User: The target is an N-acetyltransferase domain-containing protein from an unclassified Devosia: MLIRPHARADADAIADILAAGWKQAYSQFMPRGFLAPRIDPAYRRAEIAEWLDDEFEPDTEALFVAEDENGIAGFIHMAMGDKGDVGAAGHVSLLYVDPDSQRRGIGRALLAEGVRWLAGKSPGPLALSAYADNPHRFAYAALGGIEAKRVRHGIDGTDVESVIYLWPDPSVLSG

The starting design is an 81-residue helical minibinder: GKEEVIEYYSKKFEEIKELAKKDPKEAMEALRKLMKELKKVGKQTEELEEVYRAFALQFLRFIFSNPSMMHVWMEYMGAAM

This is the structural model for those sequences.
Amino acid sequence: MLIRPHARADADAIADILAAGWKQAYSQFMPRGFLAPRIDPAYRRAEIAEWLDDEFEPDTEALFVAEDENGIAGFIHMAMGDKGDVGAAGHVSLLYVDPDSQRRGIGRALLAEGVRWLAGKSPGPLALSAYADNPHRFAYAALGGIEAKRVRHGIDGTDVESVIYLWPDPSVLSG
Amino acid sequence: GKEEVIEYYSKKFEEIKELAKKDPKEAMEALRKLMKELKKVGKQTEELEEVYRAFALQFLRFIFSNPSMMHVWMEYMGAAM
């Protein structure tokens, strides 16, 4: 398995994994109208292509993919900025592993690479948000993430909550 | 030139900051459009690309220092699985 910066050719695989990950993790609590386009691979492919072509800025963000013999198995999107106003130097904006590739340490490997990128850009604490109703989020606490804050969203008339995890010293993730 | 671009986009950014006080969702959309426009301008020369990158950092700092804007950002960007 190889962790590497994204290439433009990875866009469809990233989009497919994002759609599959949303479907796996959020279908039980996310409002149907908000969820529908976000689990549609065609919608996500158009969205990711436009984002990578028109908006992605490598000076302030990074996108890494995990690649194995079968293709792209996961990705992480890192950005600078204090997400959640918790004292972070940067944050995990997206972290998804293909549902068929989970439990192989891929998410941990992606996170370690993201931490190394942040250390090179702006050393300091790392933040990560996960929806409170997402059962996968307990992995972040197990990796030493401290629940620093909760943020409430009004999505299509439904209260959806995010948990902001903080690693004051994120080097614990890259070791 | 470089100074004219900085002056123009600084003024637009201040207008977006005022809009954010009234309508954070509209302000976020305006900010995204402004950044796409400035990215195109930045492709013209290396000097203008520097201007674009400096503004990109300022825009991120504004989003995450403003609770209403940070809330809108989280709706757009999603979350970690």
């Amino acid at each position: 398995m190889l962790i590497r910066p994204h290439a433009r050719a990875d866009a469809d695989a990233i989009a497919d994994i994002l759609a599959a990950g949303w479907k796996q993790a959020y279908s039980q609590f996310m409002p149907r109208g908000f969820l529908a386009p976000r689990i549609d691979p065609a919608y996500r492919r158009a969205e990711i292509a436009e984002w990578l072509d028109d908006e992605f800025e490598p000076d302030t963000e990074a996108l890494f993919v995990a690649e194995d013999e079968n293709g792209i198995a996961g990705f992480i999107h890192m950005a600078m900025g204090d997400k959640g106003d918790v004292g972070a130097a940067g944050h995990v904006s997206l972290l998804y592993v293909d549902p068929d590739s989970q439990r192989r340490g891929i998410g941990r490997a992606l996170l370690a690479e993201g931490v190394r990128w942040l250390a090179g850009k702006s050393p300091g604490p790392l933040a990560l948000s996960a929806y409170a109703d997402n059962p996968h989020r307990f992995a972040y606490a197990a990796l030493g993430g401290i629940e620093a804050k909760r943020v409430r969203h009004g999505i299509d008339g439904t209260d959806v909550e995010s948990v902001i995890y903080l690693w004051p010293d994120p080097s614990v993730l890259s070791g | 030139g470089k100074e004219e671009v900085i002056e123009y986009y600084s003024k637009k950014f201040e207008e977006i900051k005022e809009l954010a006080k009234k309508d954070p969702k509209e302000a976020m959309e305006a900010l995204r459009k402004l950044m796409k426009e400035l990215k195109k301008v930045g492709k013209q020369t290396e000097e203008l690309e520097e201007v674009y990158r400096a503004f990109a950092l300022q825009f991120l700092r504004f989003i995450f220092s403003n609770p209403s804007m940070m809330h809108v950002w989280m709706e757009y960007m999603g979350a970690a699985m």

How does it sit on the target?

Advisor: It has no reliably predicted pose. All structures and binding changes here come from computation, not measurement.

User: Binder W73, in helix 4, and A79, in the tail, thus have no known partners. If W73→Y and A79→L were the only differences, would binding remain the same?

Advisor: No, it is predicted to decrease. The pose stays uncertain, so contacts cannot explain why, and neither change can be singled out. Both are dropped.

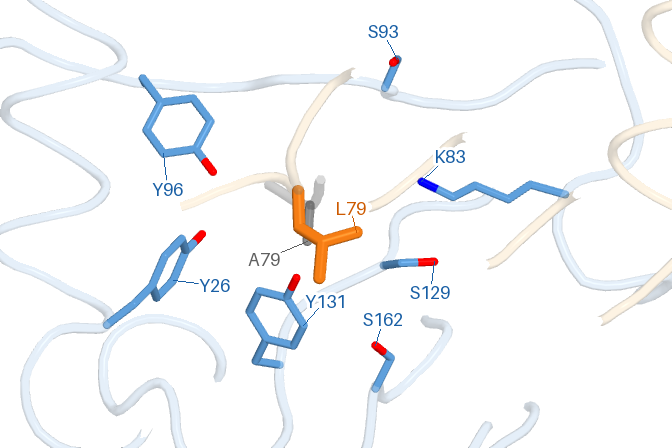
A79→L near target Y96, S129 and Y131, with the old side chain gray, the new one orange and target residues blue. These views use one predicted model apiece and draw its polar contacts as dashes; some don't hold up in repeat predictions, and the text doesn't count them.

User: Suppose L60→I were present in helix 3, where contacts are also unknown. Would this become a poorer binder?

Advisor: No, it is predicted to be about as good as before. This conservative swap leaves the pose unresolved, and L60 stays.

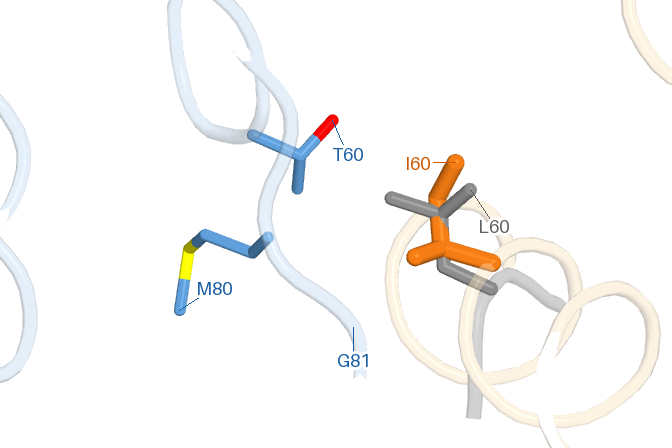
L60→I near target T60, M80 and G81.

User: Y76, in helix 4, has no established partner either. How would you describe the impact of Y76→R?

Advisor: Positive, most likely. A credible pose emerges, with R76 forming salt bridges to target E47 and E55 and its backbone hydrogen-bonding to target R44. Pairing with that acidic patch probably anchors the helix. This mutant becomes the current lead.

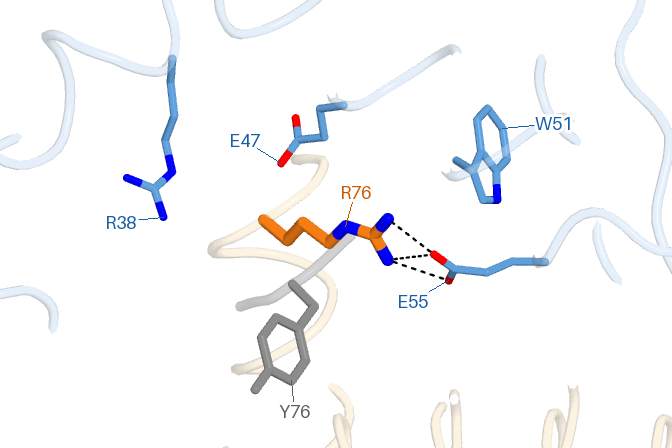
Y76→R with target R38, E47, W51 and E55.

User: L57, in helix 3, rests against target T60 and M80. Could L57→D weaken the interaction?

Advisor: Yes, it likely weakens it greatly. The pose becomes unreliable, perhaps because a short, charged side chain cannot replace leucine's nonpolar contact. L57 stays.

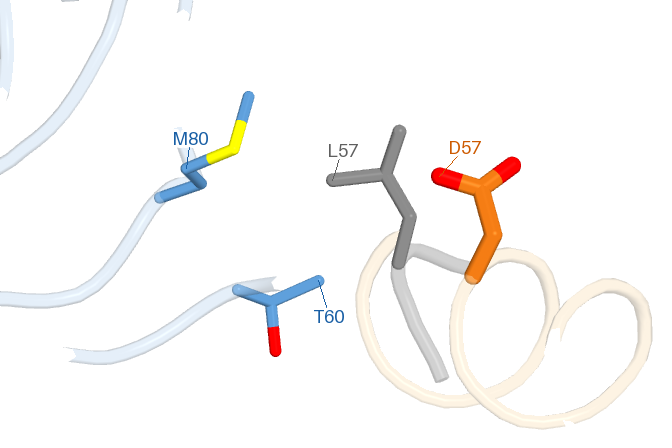
L57→D with target T60 and M80.

User: R76 holds those salt bridges. The tail's M81 contacts target G21, A25, Y96 and H136, with backbone hydrogen bonds to L95 and N134. Briefly: R76→A plus M81→I, and binding?

Advisor: The pair severely impairs predicted binding, leaving no dependable pose. Alanine cannot form salt bridges, and branched isoleucine may fit methionine's pocket poorly, but their effects cannot be separated. Neither is kept.

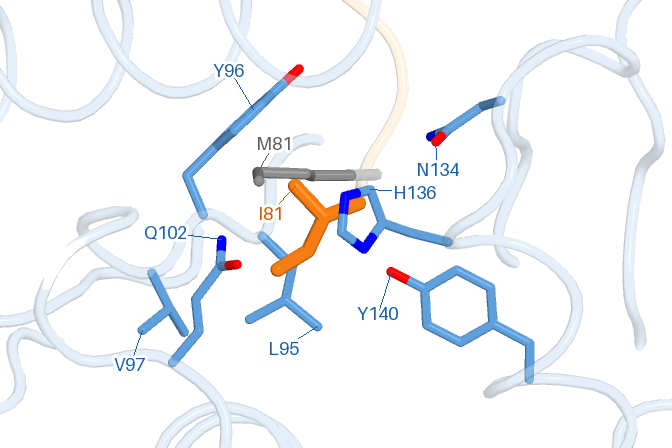
M81→I with target L95, Y96, V97, N134 and H136.

User: M74, in helix 4, lies against target Y131 and H153, its backbone bonding to Y131. If M74→E were the only difference from the current lead, would binding remain the same?

Advisor: No, it is expected to increase. E74 gains a salt bridge to target K83 and hydrogen bonds to S129 and S162, suggesting this polar site suits a carboxylate. Binder W73 also trades target W51 for L94. E74 is carried forward.

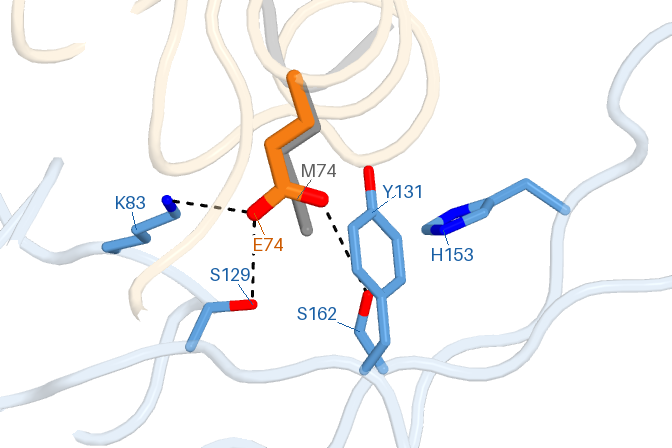
M74→E with target K83, S129, Y131, H153 and S162.

User: In the same helix, E75 touches target F34 and M77 touches E47, W51 and L94. Their backbones bond to R38 and W22, respectively. Suppose E75→M and M77→Q were present. Would this become a poorer binder?

Advisor: Yes, a much poorer one, by prediction. M75 still touches target F34, but Q77 merely grazes its neighbors, and both backbone bonds disappear. Lost nonpolar packing at 77 is a plausible cause, though it is not isolated. Both are dropped.

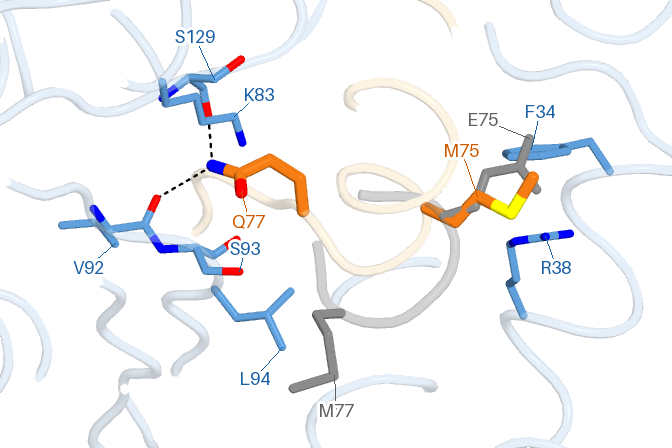
E75→M and M77→Q, with the old binder laid onto the new pose, near target F34, R38, S93 and L94.

User: M35, in helix 2, only brushes target E55. How would you describe the impact of M35→Q?

Advisor: Positive, most likely. Q35 hydrogen-bonds to the backbone of target E55, and binder K39 gains a bond to that of D53. An amide probably suits this polar edge better than methionine. Q35 joins the current lead.

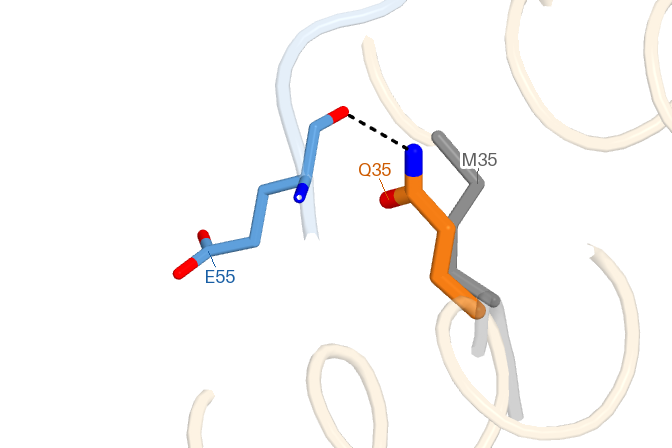
M35→Q with target E55.

User: M70, in helix 4, leans on target K83. Could M70→R weaken the interaction?

Advisor: Yes, it likely weakens it sharply. R70 still touches K83, placing like charges together, which may disturb the surroundings: binder F64 and E74 lose hydrogen bonds to target G84 and S162. M70 stays.

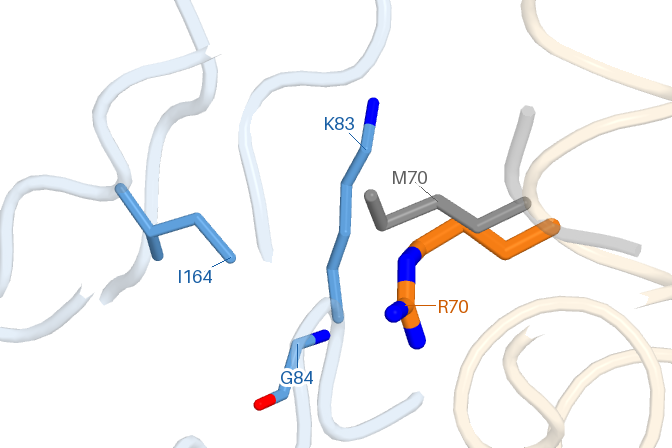
M70→R with target K83, G84 and I164.

User: L57 contacts target T60 and M80, while W73 contacts H77, S93 and L94. Briefly: L57→T plus W73→L, and binding?

Advisor: Together they badly impair predicted binding, and the pose becomes uncertain. Both shrink a hydrophobic contact, so either or both could be responsible. Neither is kept.

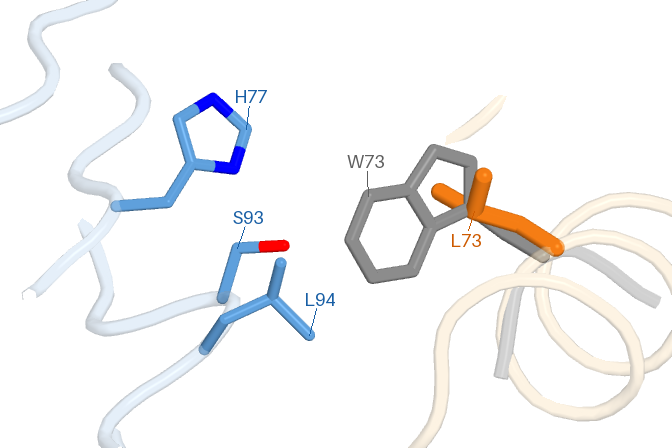
W73→L with target H77, S93 and L94.

User: H71, in helix 4, sits against target V151 and H153. If H71→I were the only difference from the current lead, would binding remain the same?

Advisor: No, it is predicted to increase. I71 keeps both partners, while binder M70 reaches target I164 and E74 hydrogen-bonds to H153. The benefit may come from these neighbors settling in. I71 is carried forward.

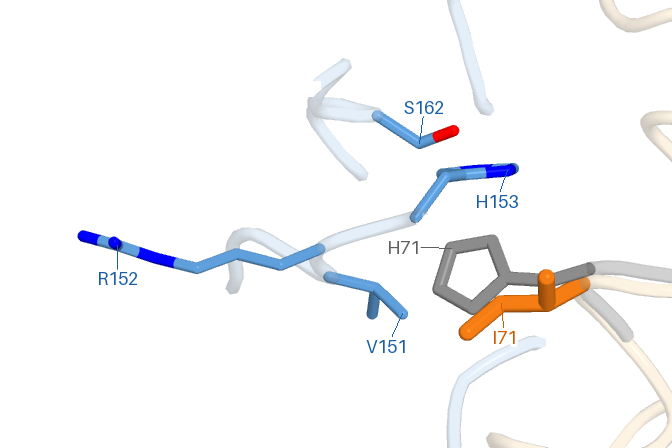
H71→I with target V151, R152, H153 and S162.

User: K39, in helix 2, bonds to the backbone of target D53, and Y52, in helix 3, skims E55 and E57. Suppose K39→L and Y52→K were present. Would this become a poorer binder?

Advisor: No, a better one, by prediction. L39 lies against target E55 and E57, and K52 forms a salt bridge with E57. Added packing and charge pairing may outweigh binder E49 now approaching the like-charged target D59. Neither change earns sole credit, and both are kept.

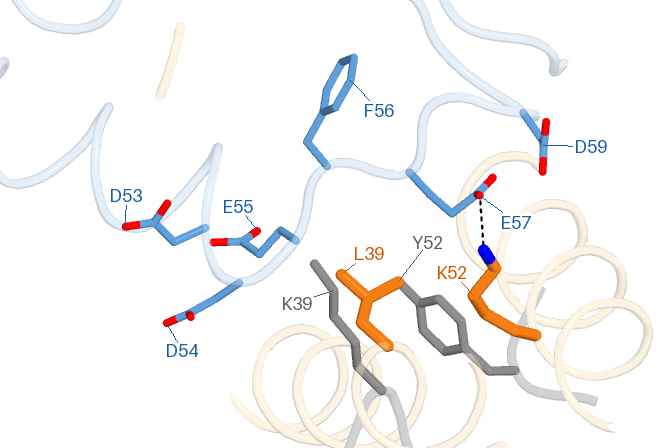
K39→L and Y52→K with target D53, E55, E57 and D59.

User: M70 now touches target K83, V151 and I164. How would you describe the impact of M70→Q?

Advisor: Strongly negative, most likely. Q70 retains only K83, and binder K52 loses its salt bridge. With both arginine and glutamine faring poorly, this position probably needs hydrophobic character, beyond avoiding positive charge. M70 stays.

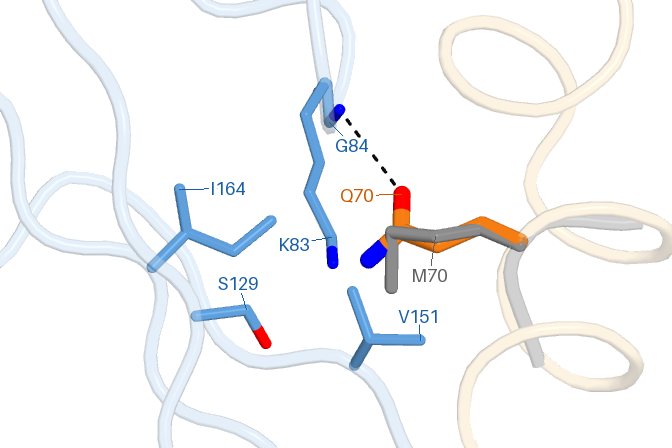
M70→Q with target K83, V151 and I164.

User: I71 rests on target V151 and H153. Could the reversal I71→H weaken the interaction?

Advisor: Unlikely; it should stay similar. H71 keeps both partners and hydrogen-bonds to H153, while binder E74 loses its bond there. These may offset each other, though the contacts do not clearly explain why isoleucine's earlier advantage fades. The current lead keeps I71.

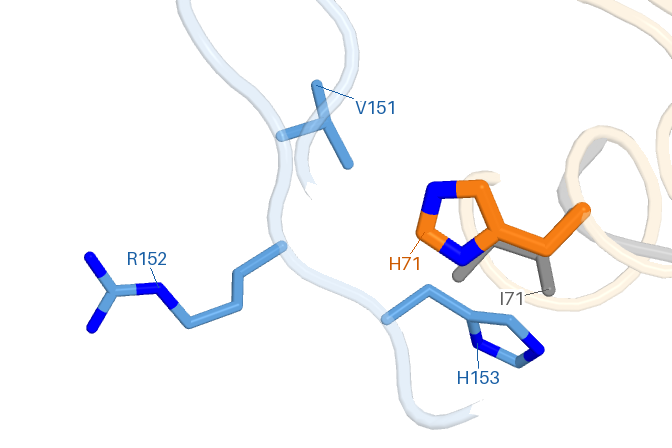
I71→H with target V151, R152 and H153.

User: E74 pairs with target K83 and hydrogen-bonds to S129, H153 and S162, plus Y131 through its backbone. Briefly: E74→A and binding?

Advisor: It impairs predicted binding. Only the backbone bond survives, supporting the idea that the carboxylate's polar network matters. E74 stays.

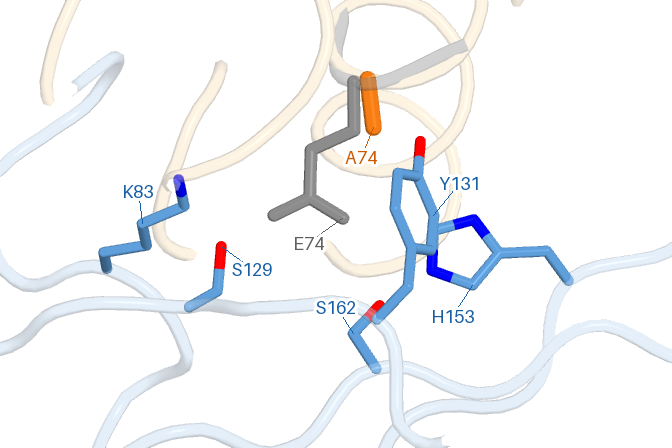
E74→A with target K83, S129, Y131, H153 and S162.

User: Which design is best overall?

Advisor: The one carrying M35→Q, K39→L, Y52→K, H71→I, M74→E and Y76→R, which has a well-defined modelled interface and far better predicted binding than the start: GKEEVIEYYSKKFEEIKELAKKDPKEAMEALRKLQKELLKVGKQTEELEEVKRAFALQFLRFIFSNPSMMIVWEERMGAAM

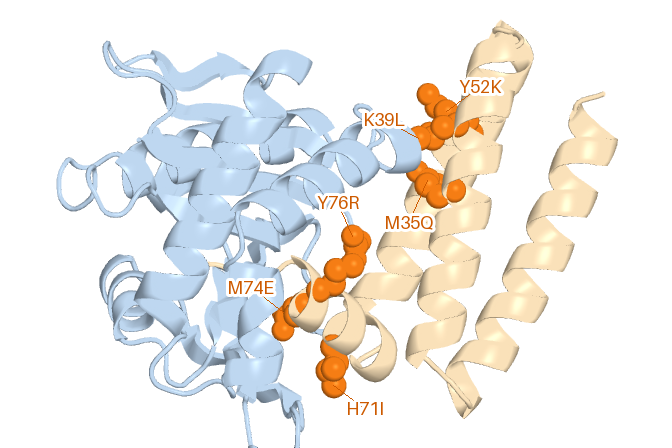
The final complex, with the target pale blue, the binder pale orange and side chains differing from the start as orange spheres.

User: What does this target want from a binder?

Advisor: The predictions favor charge matching along helix 4: arginine at binder 76 facing the target's acidic patch around E55, and glutamate at 74 among target K83, S129, H153 and S162. They also favor leucine at 57 against target M80 and methionine at 70 against V151 and I164. Binder W73, M77 and M81 look worth preserving, though each is changed only in pairs.

Along the target's acidic E55–E57 edge, the predictions favor a hydrogen-bonding Q35 and the L39/K52 combination. Position 71 tolerates isoleucine or histidine in the final design. They argue against polar or charged replacements at 57 and 70, and against removing the carboxylate at 74.